# Side chains at the interface of a minibinder and an SseB domain protein

The target was an SseB protein N-terminal domain-containing protein from Rhodospirillales, possibly a single domain of it.

Target sequence: MTRYRIPEGKDMDMVQQAYAELASVDQLVQGDGDGAEVPRRATAGDLYAFATGDQRHAGTVKQGLLRFPQMRTVLKAMLAEVSVAYLPEVAAAASDEFPERRVDQGVLRVQRSQAEPSQFYLIFEVAEGYEAPTVLIVCDREEQFEQIVLPAPRRGTIQLAVTQASGVPDMLRDPKSAIYLR

Starting binder: MKIEELKERIDNALKYLEFFESEKAKEYYKIIKKIKDEADSVELLAALLDIAEDAIKDLFPSEKLAKIFEEKEN

The predicted pose of the binder on its target:
């Protein structure tokens, strides 16, 4: 919930002037032909919602990141600020198809389904004393982002199926991918 | 526009963000300030100024801001 106090006196004057200056800058950057034919860039609100697990704007964020690649830096900074755990890239010396990633909050593994070769199980073992994450975001070496909503844990373990077609298994297979948990 | 001018404008937006006391506003402040302090690219800083404006609009919708300003003018 956004909380603010009502500005008064000199503070109100500063707020009004700052807002007018920012609106003027926005007009100069956007130009006359705003909106109708040109895809809109992802806003700070869109990026923040994406970083905190809201899936409603995921398509807009992905398109905005393609068109305005500087926004990837902003999104990474948002992820670093709002996430409770960060699983960085791992060493390339892994012998398994999927690198295991360990942090204080738990252990992330991926296993191929024996029954359906195109299916994989994402498994996160929540460490004792930590709350289970509800969102996983993976960022690959090309700075592509995928958001995954995590189910509730069962006996301290989160497990969900992901398909090869989603692209998520390829991202998790790559030891250079980084992972954010919230 | 010069890097120094863009950083000054972003600093002004950061002062406005400090007006808000919510946790979300504090997160926006940290994100924007960190990028501003590390950036040396006009393109990144221009994008960051856009982000700062978006953050203020997200925290304080223009309709509510306009209503507050109308009440103060009386």
């Amino acid at each position: 919930m956004t909380r603010y106090r009502i500005p008064e006196g000199k503070d109100m004057d500063m707020v009004q002037q700052a807002y007018a200056e920012l609106a003027s800058v926005d007009q100069l950057v956007q130009g006359d032909g705003d909106g109708a034919e040109v895809p809109r860039r992802a806003t700070a609100g869109d990026l923040y919602a994406f970083a905190t697990g809201d899936q409603r704007h995921a398509g807009t964020v992905k398109q905005g990141l393609l068109r305005f690649p500087q926004m990837r830096t902003v999104l990474k900074a948002m992820l670093a600020e709002v996430s409770v755990a960060y699983l960085p890239e791992v060493a390339a010396a892994a012998s398994d198809e999927f690198p295991e990633r360990r942090v204080d909050q738990g252990v992330l593994r991926v296993q191929r389904s024996q029954a359906e070769p195109s299916q994989f199980y994402l498994i996160f073992e929540v460490a004792e004393g930590y709350e289970a994450p509800t969102v996983l975001i993976v960022c690959d070496r090309e700075e592509q982002f995928e958001q995954i909503v995590l189910p509730a844990p069962r006996r301290g373990t989160i497990q969900l199926a992901v398909t090869q077609a989603s692209g998520v298994p390829d991202m998790l297979r790559d030891p250079k991918s980084a992972i954010y948990l919230r | 526009m010069k890097i120094e001018e863009l950083k000054e404008r972003i600093d002004n937006a950061l002062k406005y963000l400090e007006f808000f006391e919510s946790e979300k506003a504090k997160e926006y402040y940290k994100i924007i300030k960190k990028i501003k302090d590390e950036a040396d690219s006009v393109e990144l800083l221009a994008a960051l100024l856009d982000i700062a404006e978006d953050a203020i609009k997200d925290l304080f919708p223009s309709e509510k801001l306009a209503k507050i300003f109308e009440e103060k003018e009386n």

All structures and changes in binding described here were computed, and none was checked by experiment.

## The binder's third helix

The first variant replaced K with E at position 57 and was predicted to destabilize the complex. K57 had formed a salt bridge with the target's D26, so the replacement probably put like charges together. The variant could not be placed reliably on the target, and the starting design remained the incumbent.

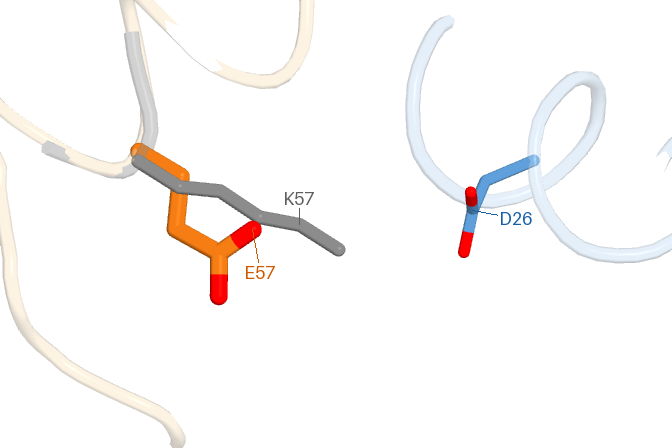
K to E at position 57 near target D26, overlaid on the earlier pose, with the old side chain gray, the new one orange and target residues blue. Dashes in these pictures mark polar contacts in a single prediction; some don't hold up in repeat predictions, and the text doesn't count them.

Next came D to I at position 54, A to I at position 55 and K to H at position 57, with a large predicted destabilization. Binder D54 had made a salt bridge with target R41, rested against T43 and A44, and hydrogen-bonded to the A44 backbone. Isoleucine can form neither polar bond. Binder A55 had only grazed A44, and histidine would be a poor partner for target D26. With the pose again uncertain, no single replacement could be blamed. All were discarded.

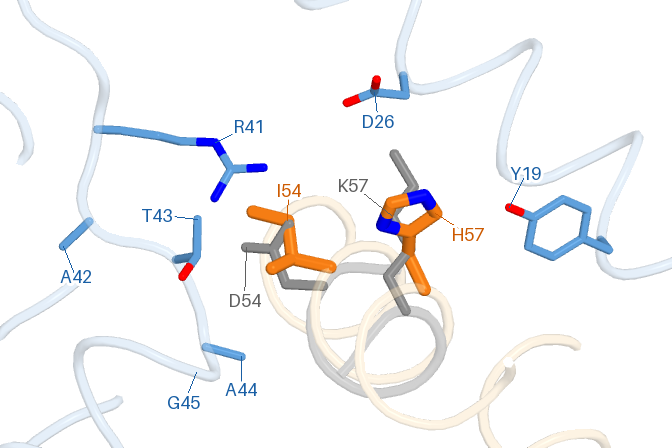
D to I at position 54 and K to H at position 57, overlaid on the earlier pose near target D26, R41, T43 and A44.

D to L at position 50 was predicted to stabilize the complex. The aspartate had also formed a salt bridge with target R41. Leucine gave that up, but still lay against R41 and reached target V29. Nonpolar contact apparently suited this spot better than charge, and the variant became the incumbent.

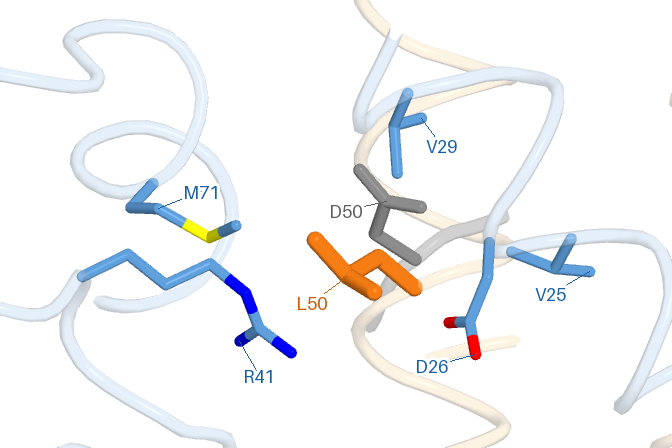
D to L at position 50, with target V25, D26, V29, R41 and M71.

## The fourth helix and other contact sites

A to L at position 47, together with E to F at position 70, gave a large predicted stabilization. Binder A47 had touched target Q70, and the longer leucine reached M71 as well. Binder E70 had lacked a stable partner, whereas phenylalanine settled against target V15 and Y19. Binder N12 also gained a hydrogen bond to target E21, while binder L65, I68 and F69 each lost a contact. Added hydrophobic burial was a plausible cause, though neither replacement was tried alone. Both were carried forward.

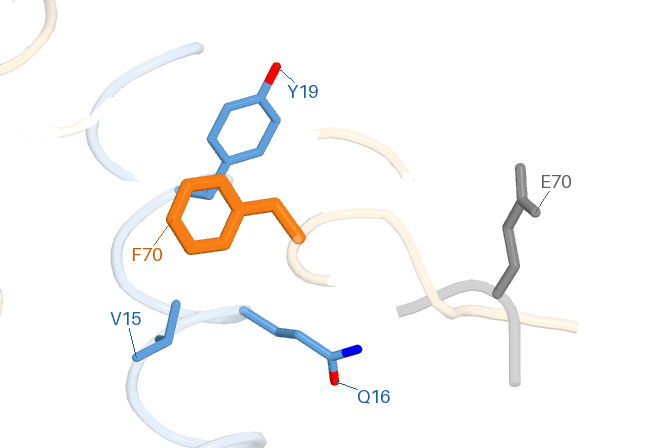
E to F at position 70 beside target V15, Q16 and Y19, with the old binder overlaid on the new pose.

Combining K to E at position 15, S to P at position 62 and A to I at position 66 left predicted stability about the same. Positions 15 and 66 made no lasting contact before or after. The proline newly met target Y19, but binder F19 and F70 lost touch with target V15, and the N12 hydrogen bond disappeared. Gains and losses may have cancelled, and the incumbent stayed.

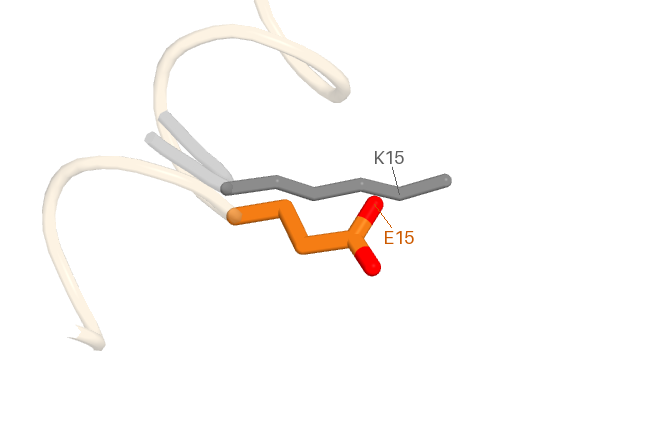
K to E at position 15, with no target residue near enough to draw.

On its own, S to P at position 62 was also predicted to be neutral. This time neither residue engaged the target from that loop. Binder L65 regained target Y19 while binder F70 and E71 lost it, suggesting that these contacts could rearrange at little cost. The proline was not kept.

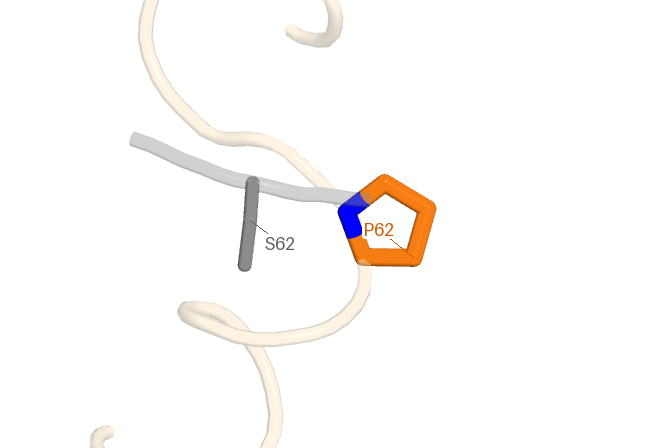
S to P at position 62, with the old binder overlaid on the new pose and no target residue within drawing range.

The next variant carried F to K at position 19, E to V at position 27 and A to I at position 66, and was predicted to stabilize the complex. Binder F19 had contacted target D11, M14 and V15. Lysine retained D11 and M14, bringing positive charge near the aspartate, although no salt bridge appeared. Binder E27 had hydrogen-bonded to target Y48 while lying against the acidic E81. Valine lost that bond, kept both neighbors and added target V82, perhaps also relieving repulsion. Binder I66 now reached target Y19, which alanine had not. The credit could not be divided, and all three replacements entered the incumbent.

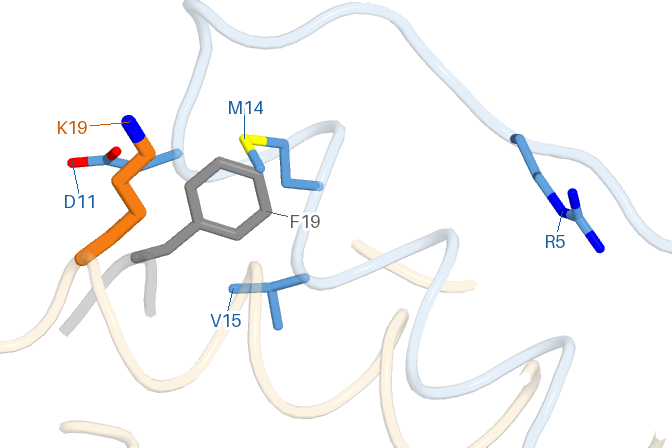
F to K at position 19, with target R5, D11, M14 and V15.

## Along the binder's helices

N to Y at position 12 made no appreciable difference to predicted stability. The hydrogen bond to target E21 gave way to a ring lying against target A18, and binder K15 and Y16 gained contacts nearby. The exchange seemed roughly even, and asparagine stayed.

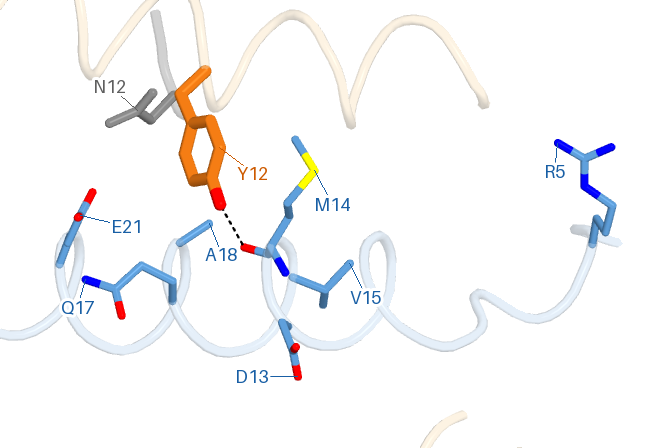
N to Y at position 12, near target M14, A18 and E21.

Predicted stability also held steady with K to A at position 57 and F to Y at position 70. In the incumbent, binder K57 now rested on target Y19 rather than pairing with D26, and binder F70 touched target Q16. Alanine only brushed target L22, and tyrosine found no stable partner. Neither was adopted. Position 57 thus seemed not to need lysine here, and the earlier glutamate may have suffered mainly from its negative charge.

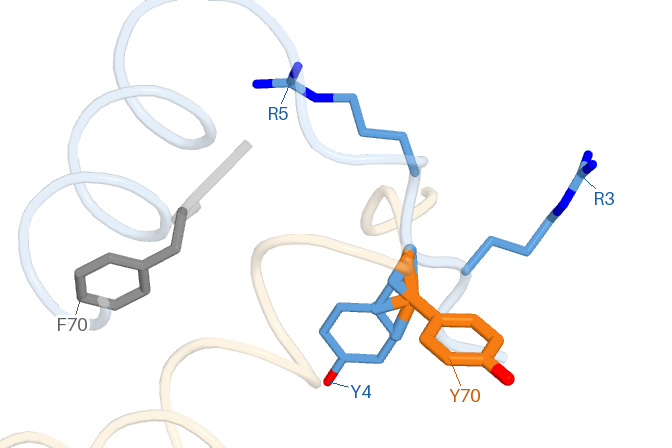
F to Y at position 70, with target R3, Y4 and R5 and the old binder overlaid on the new pose.

I to A at position 31 was predicted neither to stabilize nor to destabilize the complex. Isoleucine had touched target A77, M78 and E81, and alanine kept the first two. The binder shifted, losing the salt bridge from its K30 to target E81, while its F70 met target P7. That adjustment may have compensated for the smaller side chain. The incumbent was retained.

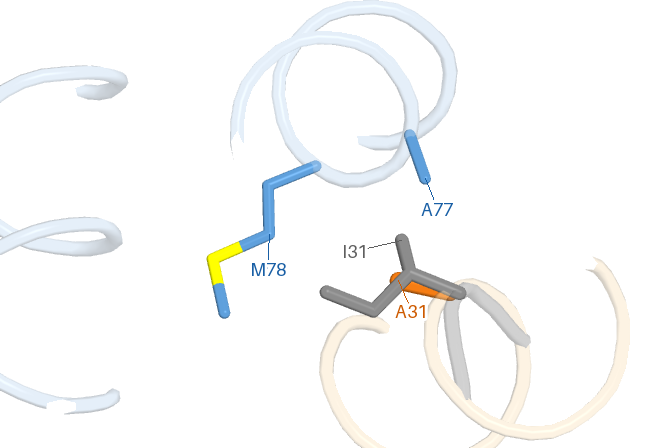
I to A at position 31 beside target A77 and M78, with the old binder overlaid on the new pose.

## The first and third helices and the loops

N to T at position 12 with D to W at position 54 was predicted to destabilize the complex severely. Threonine lost the hydrogen bond to target E21. Tryptophan kept only target T43, forfeiting the R41 salt bridge and the bond to the A44 backbone. Nearby, binder L50 lost R41, and binder I51 lost target A44 and M71. Since position 12 had tolerated tyrosine, the bulky residue at 54 was the likelier cause, though it was not isolated. The variant was dropped.

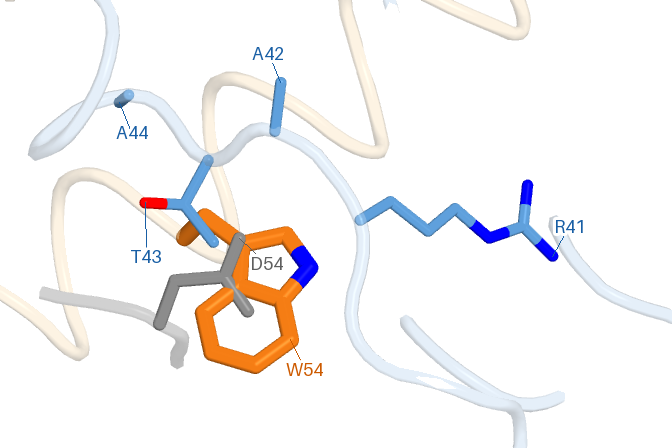
D to W at position 54, with target R41, A42, T43 and A44.

With R to K at position 9, the predicted effect was negligible. Arginine had hydrogen-bonded to the backbone of target E21, which the shorter lysine hardly reached. That bond apparently contributed little, and the incumbent stood.

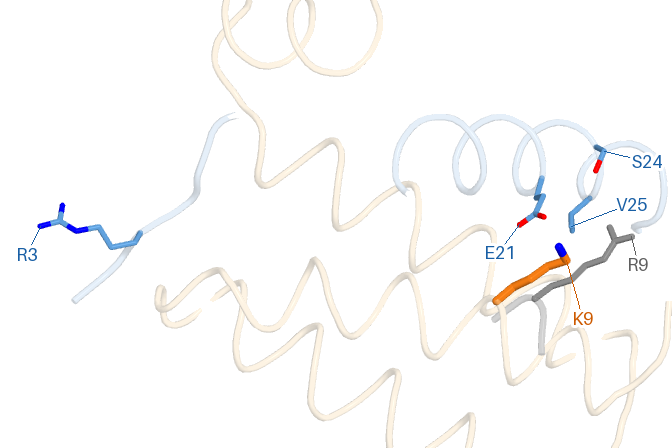
R to K at position 9, near target E21, S24 and V25.

N to W at position 12 plus F to V at position 20 left predicted stability essentially unchanged. Tryptophan traded the hydrogen bond for contact with target A18, E21 and L22, echoing the tyrosine variant. Position 20 had no consistent partner with either residue. Neither replacement was kept.

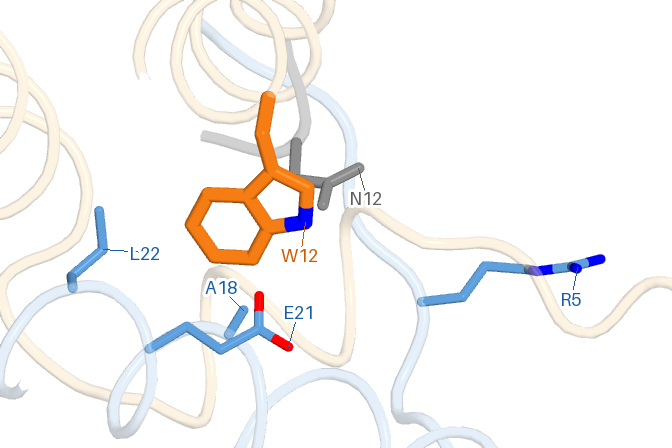
N to W at position 12, with target R5, A18, E21 and L22.

K to E at position 72 was likewise neutral in the prediction. Lysine had stayed clear of the target, and glutamate, in a shifted pose, only skimmed target R3. The opposite charges presumably met too fleetingly to matter, and lysine remained.

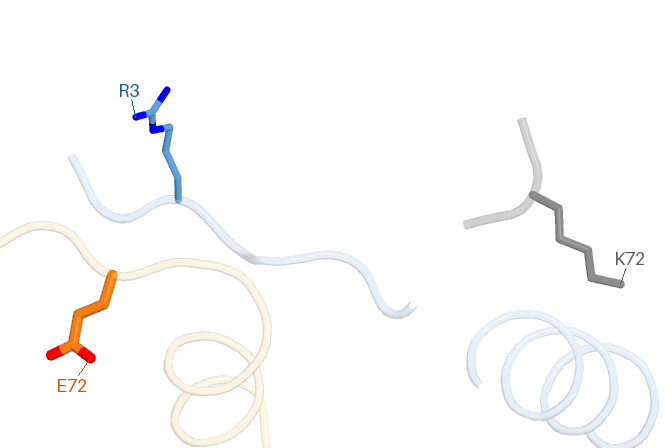
K to E at position 72 near target R3, with the old binder overlaid on the new pose.

R to D at position 9, L to V at position 50 and F to L at position 60 together produced little predicted change. Position 9 lost its bond to target E21, and position 60 lost target V15. Binder L50 had spanned target V25, D26, V29 and R41, whereas valine kept only V29. The pose moved, and binder I51 lost target M71. The contacts did not explain why these losses cost so little. The incumbent stayed.

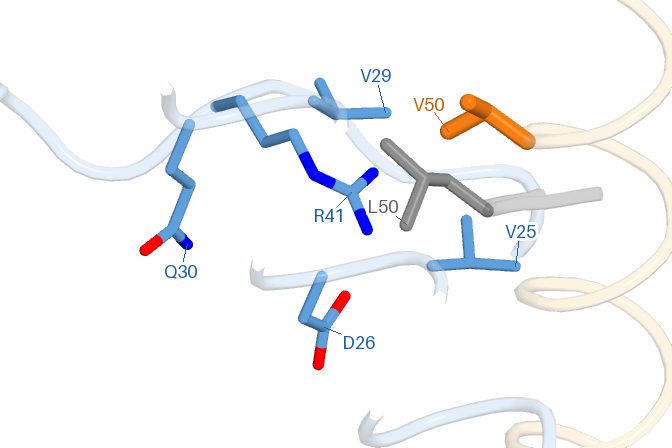
L to V at position 50, with target V25, D26, V29, Q30 and R41.

## The whole interface

The best design overall carried K19, V27, L47, L50, I66 and F70. Its interface was modelled with confidence, and its complex was predicted to be far more stable than the starting one.

Final binder: MKIEELKERIDNALKYLEKFESEKAKVYYKIIKKIKDEADSVELLALLLLIAEDAIKDLFPSEKLIKIFFEKEN

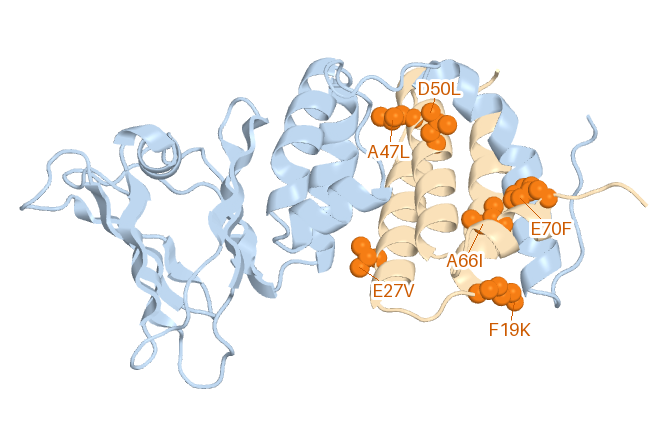
The final complex, with the target pale blue, the binder pale orange and side chains that differ from the start as orange spheres.

The predictions favored a largely nonpolar surface around a polar anchor. The anchor was binder D54, whose small acidic side chain engaged both target R41 and the A44 backbone. Beside it, position 50 favored a hydrophobic residue facing target V29, the clearest individual gain. Binder L47 and I51 covered target M71, while binder Y28 and I35, never varied, met target Y48, M78 and V74.

Leucine at 47 with phenylalanine at 70 was favored as a pair. So was the combination of valine at 27 near target Y48 and V82, isoleucine at 66 against target Y19, and lysine at 19 near target D11. Positions 9, 12, 31, 62 and 72 tolerated some change without predicted benefit. The predictions argued against negative charge at position 57 near target D26 and, from combined replacements only, against bulky hydrophobic residues in place of D54.